Q: The target is a glyoxalase-like domain-containing protein from Actinomycetota, and the binder is a 75-residue minibinder.

Target: MTNEWARPVVYFQIEALNIDVLEPFYRQMFNWDISEGFLRQIPTGIGGPENGIGGHMSQGTRGGVTLFIQVKNVEASRAMAVSLGGTLTSEPFQIPGRALIAGIEDPEGNPITLVQQ

Starting design: SPKLIKFVIFATMSYVKEDNIDEAIAVFKKYLKRVKKKDDAIDFLDGMYEFFKKNANNPKFLKRIRELKAEVEAQ

Folding the sequences together gives this model.
Amino acid sequence: MTNEWARPVVYFQIEALNIDVLEPFYRQMFNWDISEGFLRQIPTGIGGPENGIGGHMSQGTRGGVTLFIQVKNVEASRAMAVSLGGTLTSEPFQIPGRALIAGIEDPEGNPITLVQQ
Amino acid sequence: SPKLIKFVIFATMSYVKEDNIDEAIAVFKKYLKRVKKKDDAIDFLDGMYEFFKKNANNPKFLKRIRELKAEVEAQ
Repeated sequence: MTNEWARPVVYFQIEALNIDVLEPFYRQMFNWDISEGFLRQIPTGIGGPENGIGGHMSQGTRGGVTLFIQVKNVEASRAMAVSLGGTLTSEPFQIPGRALIAGIEDPEGNPITLVQQ
Repeated sequence: SPKLIKFVIFATMSYVKEDNIDEAIAVFKKYLKRVKKKDDAIDFLDGMYEFFKKNANNPKFLKRIRELKAEVEAQ
């Protein structure tokens, strides 16, 4: 077959430079019921649990948003990312009981986490 | 790598919030397979103990971290 289905975004992370400012922004703008703690869960599917993706917010030093994109094979996608001008930012890591994941950046330095189906 | 540690923290925190302490410890064990030096493994476990004490304070998980540290020390 000539094409495969588009790979879905399955999760996201917001890294806040100042989480005490950023968390209330998202909560008040979008009525996200963001949890407390270091890793603040974002249950964006609250109004339709099967219709949205979730994420988290945490305090960091870089800022920005990371997309988590599901792929069929993490190693193949890592090789393709390099061939397309991206960079690898972590080795693959098998989360016990969950997915194999790996960090990359696109050619403009935007962070992406690959998640093996 | 700093990115890998963030993955470890994220996955572990998710399991701790679910009170799935066995899987949370399994994440640490998986990471520790990459760590060659005993002292680095102990430093990791000490750091994770303090981090999770501050940020989740789950007594069962904290006890399991101490037990894992003792296992590493005995190797």

How does the binder sit?

A: The structures and binding effects here are a model's predictions, plausible guesses rather than measurements. Binder helix 1 lies across the target's strands, with F7 against target I101, A102, G103 and T113, and Y15 and E18 beside target R98. Helix 2 covers target F93 and P96, while helix 3 reaches target loop residue F38. Each mutant is made from and compared with the incumbent, the best design so far.

Q: What does Y15H+A26E+Y31F do to the binder?

A: It is predicted to be very harmful. Originally, Y15 hydrogen-bonds to target R98 and the P96 backbone, while A26 and Y31 touch target P96 and F93, respectively. The mutant cannot be placed reliably, and no single substitution can be blamed.

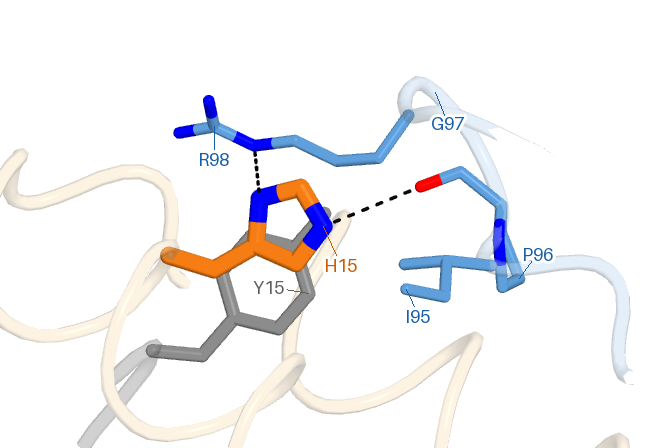
Y15H near target I95, P96, G97 and R98, with the old side chain gray, the new one orange and target residues blue. These views use one predicted model apiece and draw its polar contacts as dashes; the text follows the consensus of the predictions, so the two can differ.

Q: What about K30E, in helix 2?

A: This is predicted to be very helpful, and it becomes the incumbent. Both side chains lie against target F93, Q94 and P96, so contacts do not explain the gain. A negative charge may better suit the surroundings, which include binder R34.

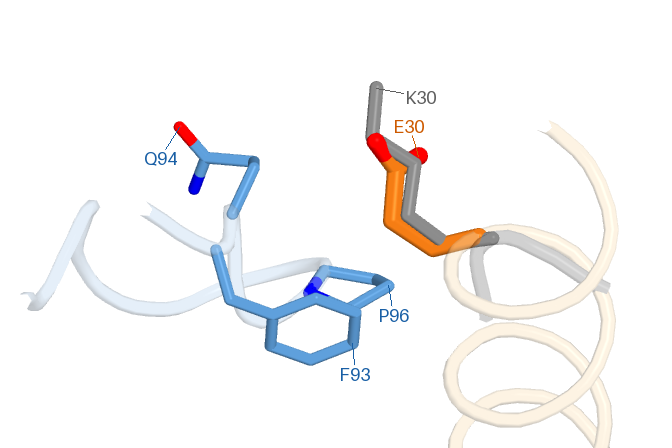
K30E beside target F93, Q94 and P96.

Q: And V27I, one turn away?

A: It is predicted to be harmful. Isoleucine keeps valine's contacts with target F93 and P96 and adds I95. Its extra carbon may crowd an already snug fit.

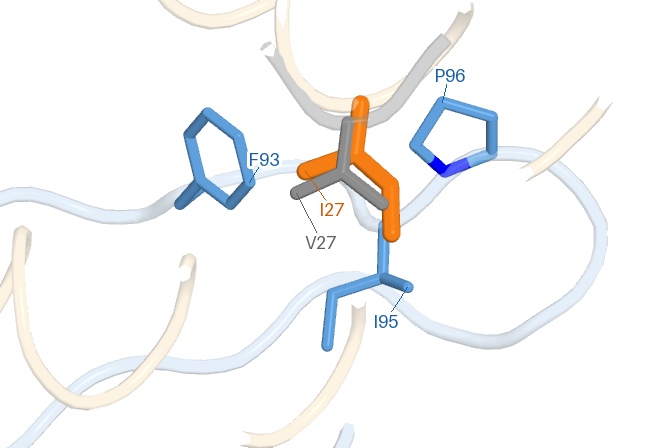
V27I with target F93, I95 and P96.

Q: How does K17E fare in helix 1?

A: It is predicted to be harmless, with no gain, so K17 stays. Lysine's hydrogen bonds to target S35 and the E36 and L39 backbone give way to glancing contact with target F38, L39 and Q41. Those bonds may add little overall.

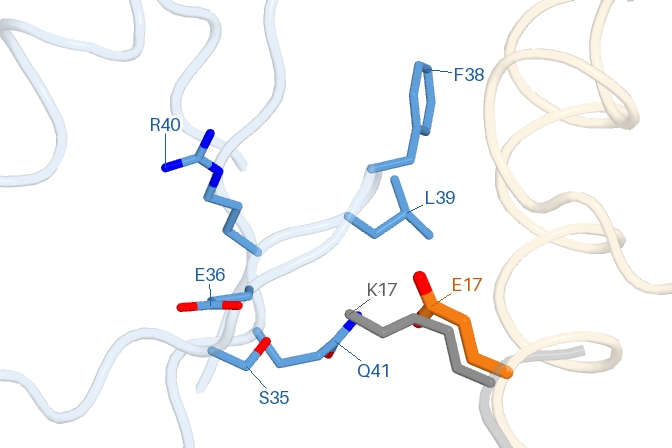
K17E near target S35, E36, F38, L39 and Q41.

Q: What happens with Y15R?

A: The substitution is predicted to be very harmful, leaving no dependable binding arrangement. Tyrosine rests against target R98 and hydrogen-bonds to it and the P96 backbone. Arginine removes the ring and probably brings two positive charges together.

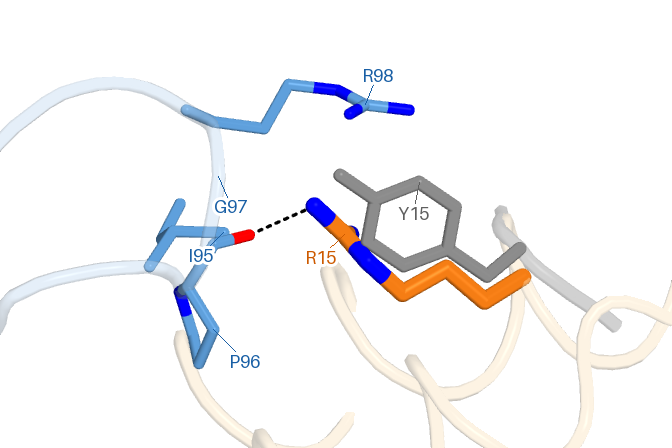
Y15R beside target I95 through R98.

Q: And F7Y+I9F+Y15V, all in helix 1?

A: Together they are predicted to be very harmful. They alter F7 on the target's strands, I9 beside target F38 and Y15 beside target R98, and the binder's placement becomes uncertain. Valine cannot supply tyrosine's hydrogen bonds, a plausible cause that is not isolated here.

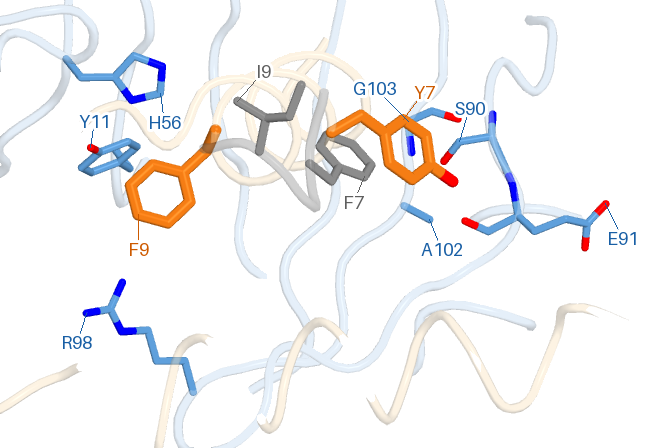
F7Y and I9F overlaid on the incumbent's pose, with target residues including Y11, H56, A102 and G103.

Q: What comes of K3Q+F10D+E23L?

A: The combination is predicted to be helpful, and all three carry forward. Q3 touches target T89 as well as S90. D10 gives up the ring's contacts with target F38 and S58, keeps L39 and H56, and gains a hydrogen bond to H56. In helix 2, L23 settles against target P96, which glutamate only grazes. Leucine plausibly suits that nonpolar ring, but the credit cannot be divided.

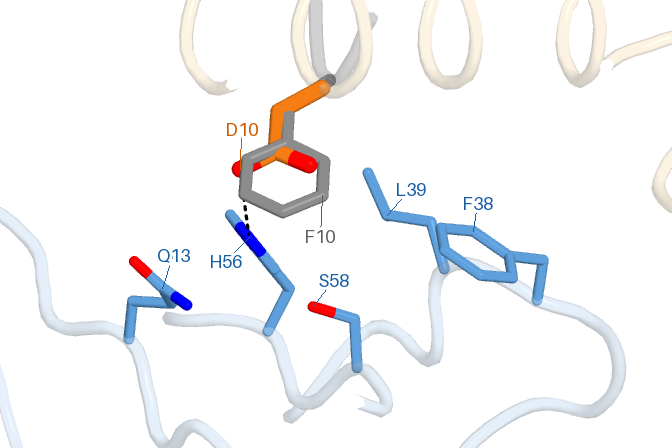
F10D among target Q13, F38, L39, H56 and S58.

Q: What about F7N?

A: That is predicted to be harmful. Phenylalanine spans target I101, A102, G103 and T113, whereas asparagine reaches only I101. The small polar side chain probably leaves this strand surface poorly covered.

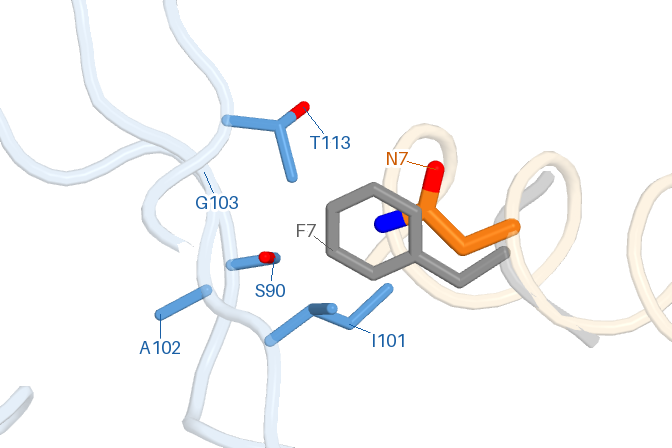
F7N facing target I101, A102, G103 and T113.

Q: And E30W?

A: Tryptophan is predicted to be very harmful. It adds target I95 to glutamate's contacts with F93, Q94 and P96, but the binder shifts: Q3 leaves target T89 and S90, and F7 changes some partners. The bulky ring seems to fit at the expense of helix 1.

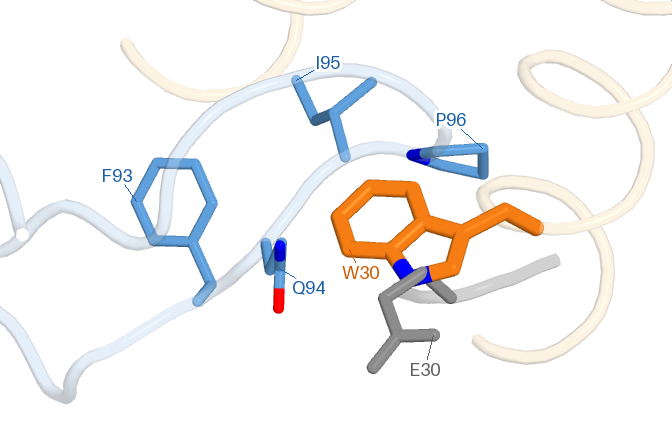
E30W alongside target F93 through P96.

Q: How does Y15W+A26V+E30S compare?

A: It is predicted to be very harmful, with no trustworthy placement. All three original residues contact target P96. Losing the tyrosine hydroxyl, enlarging the alanine or removing the glutamate's charge could each contribute.

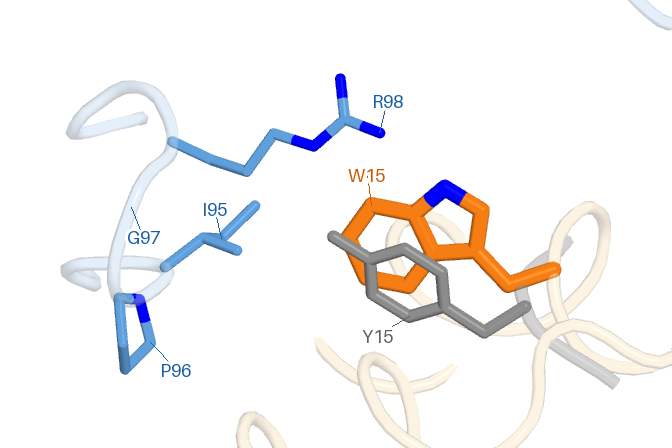
Y15W near target I95 through R98.

Q: What does E18F do, at the end of helix 1?

A: It is predicted to be harmless, and the incumbent stays. The salt bridge to target R98 disappears and phenylalanine finds no lasting contact, suggesting that the bridge is dispensable.

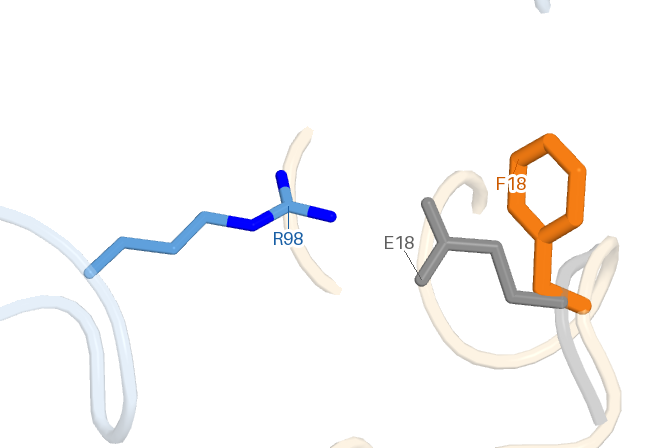
E18F beside target R98.

Q: And E18K?

A: Lysine is predicted to be very harmful, and the complex can no longer be modelled with confidence. Since phenylalanine also loses the salt bridge, the likelier problem is repulsion between lysine and target R98. Removing an attraction can cost much less than reversing it.

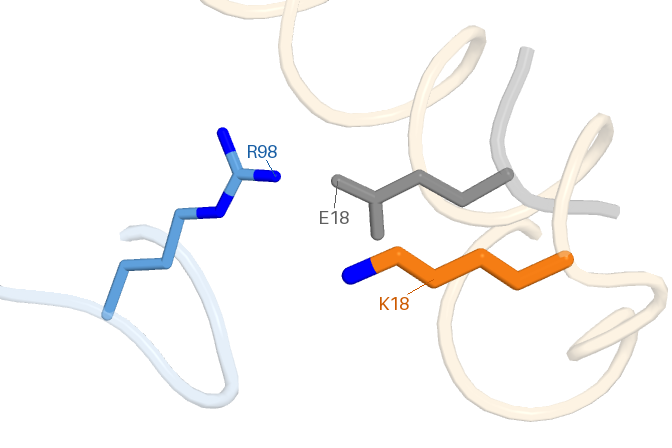
E18K beside target R98.

Q: What about N55V, in helix 3?

A: This is predicted to be harmless, but is not kept. Asparagine and valine both touch target F38, so the contact apparently needs no amide.

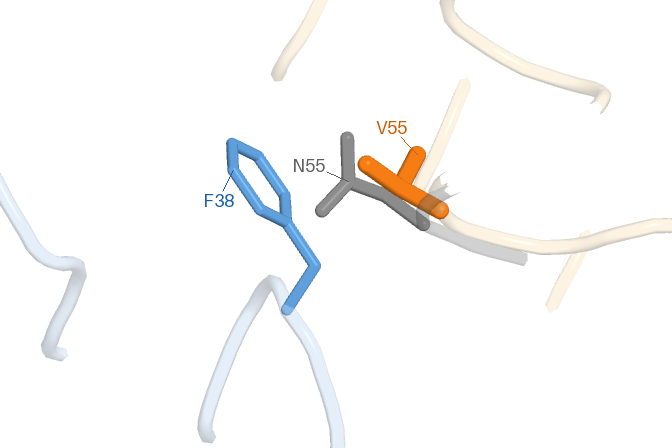
N55V next to target F38.

Q: And M13A+Y15R+N55M?

A: The mutant is predicted to be very harmful, its position on the target unresolved. In the incumbent, M13 covers target F38 and L39, and N55 meets target F38. Y15R, very harmful alone in the earlier prediction, could account for this by disrupting the bonds to target P96 and R98. The other substitutions' effects are unknown.

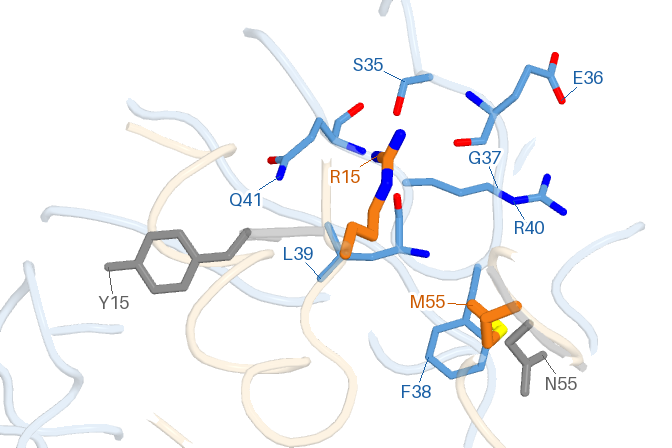
Y15R and N55M overlaid on the incumbent's pose, with target S35 through Q41.

Q: How does K6Y fare in helix 1?

A: It is predicted to be very harmful. Lysine only brushes target Q13, E15 and S58; tyrosine holds no stable contact, and binder Q3 loses target T89. These small changes hardly explain the effect, though lost attraction to target E15 may matter.

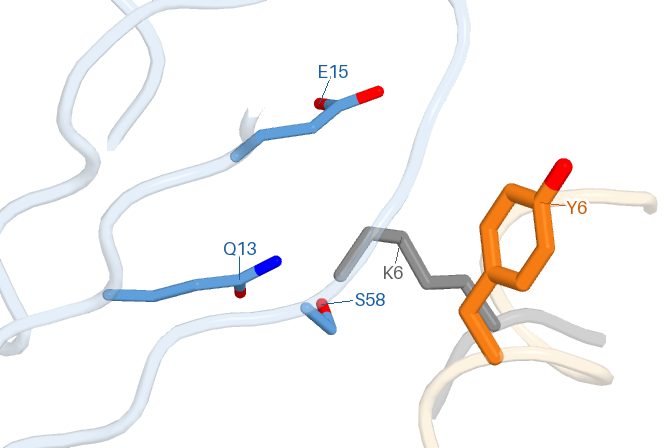
K6Y near target Q13, E15 and S58.

Q: What of F7Y+D10E+A26M?

A: The set is predicted to be harmless, without displacing the incumbent. Y7 keeps the ring's contacts and adds hydrogen bonds to target T113 and the G103 backbone. E10 bonds to target S58 as well as H56, M26 still touches target P96, and binder K6 forms a salt bridge with target E15. The added bonds may only repay the cost of taking polar groups out of water.

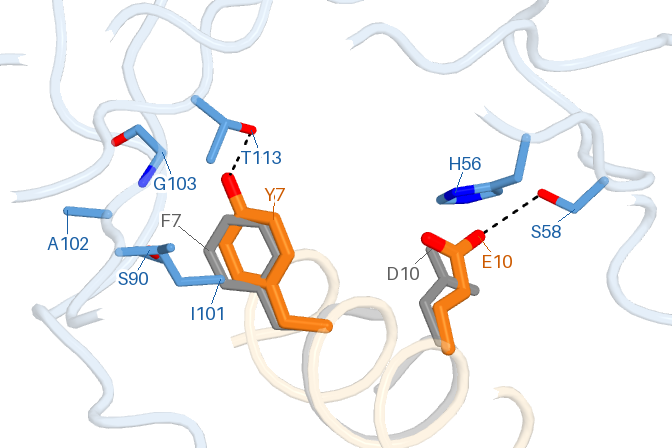
F7Y and D10E with target H56, S58, G103 and T113.

Q: And L4H+D10L+N55Q?

A: This mutant is predicted to be harmful. H4 keeps leucine's contact with target F93 and bonds to the target E91 backbone. L10 loses target L39 and the H56 hydrogen bond while reaching F68, and Q55 stays on target F38. Elsewhere, binder Q3, F7 and K17 lose target T89, G103 and S35, respectively. Helix 1 may sit less well, but the responsible substitution is unclear.

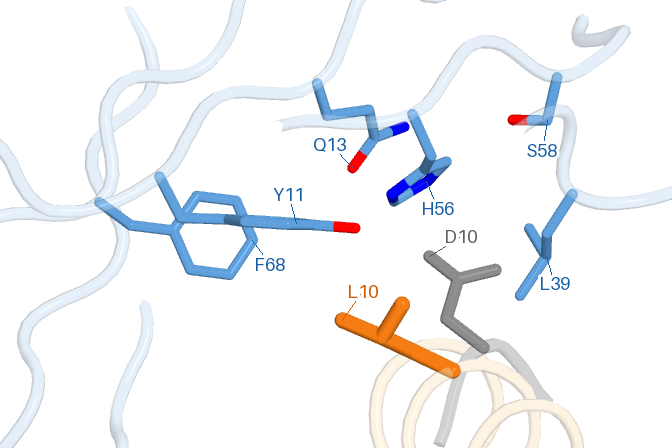
D10L among target Y11, L39, H56 and F68.

Q: What does K17Q do?

A: It is predicted to be helpful and joins the incumbent. Glutamine trades lysine's bonds to target S35 and E36 for one to the F38 backbone, keeps the L39 backbone bond and rests against L39. A neutral amide, able to donate and accept hydrogen bonds, may suit this loop better than lysine or glutamate. The gain comes even though binder D10 loses contact with target H56.

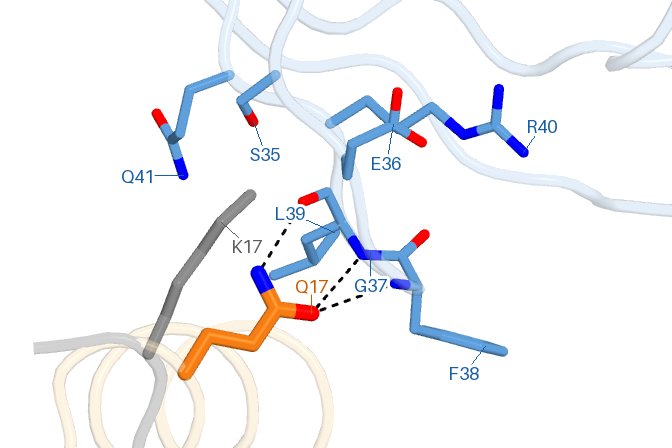
K17Q along target S35 through Q41.

Q: And Q3V?

A: Valine is predicted to be harmless, with no advantage, so Q3 remains. Both residues touch target T89 and S90, suggesting that the amide is optional.

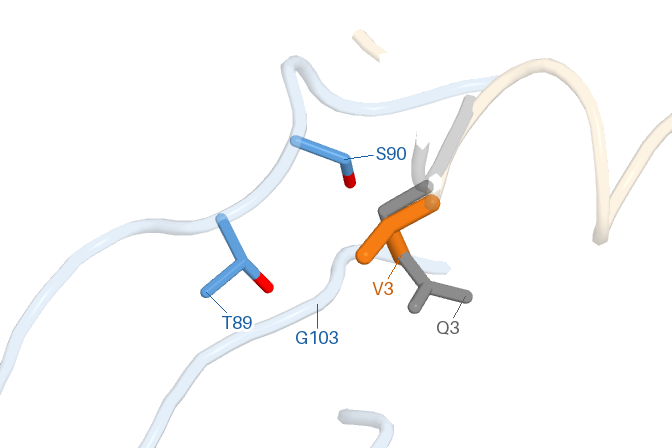
Q3V near target T89, S90 and G103.

Q: Which design comes out best overall?

A: The one carrying K3Q+F10D+K17Q+E23L+K30E. It is predicted to be far better than the start, with a confidently modelled interface.

Its sequence: SPQLIKFVIDATMSYVQEDNIDLAIAVFKEYLKRVKKKDDAIDFLDGMYEFFKKNANNPKFLKRIRELKAEVEAQ

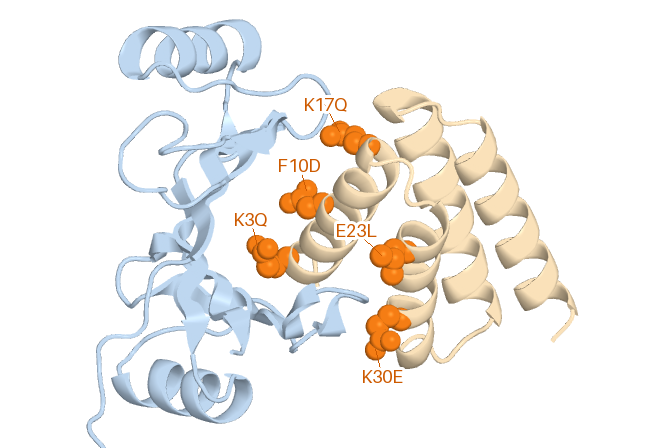
The whole final complex, with the target pale blue, the binder pale orange and side chains that differ from the start as orange spheres.

Q: What does this target want from a binder?

A: In binder helix 1, the predictions favor an aromatic ring at position 7 over the strands around target I101, tyrosine at 15 for target P96 and R98, and glutamine at 17 for the backbone of target F38 and L39. Lysine is preferred to tyrosine at 6, near target E15.

In helix 2, they favor valine at 27 and glutamate at 30 against target F93 and P96. Binder Q3, D10 and L23 are supported only as a group. Binder positions 3 and 55 tolerate valine, and 18 can do without its negative charge.

The predictions argue against positive charge at binder 15 or 18, facing target R98, against a small polar residue at 7, and against extra bulk at 27 or 30. Added contacts alone do not reliably improve predicted binding.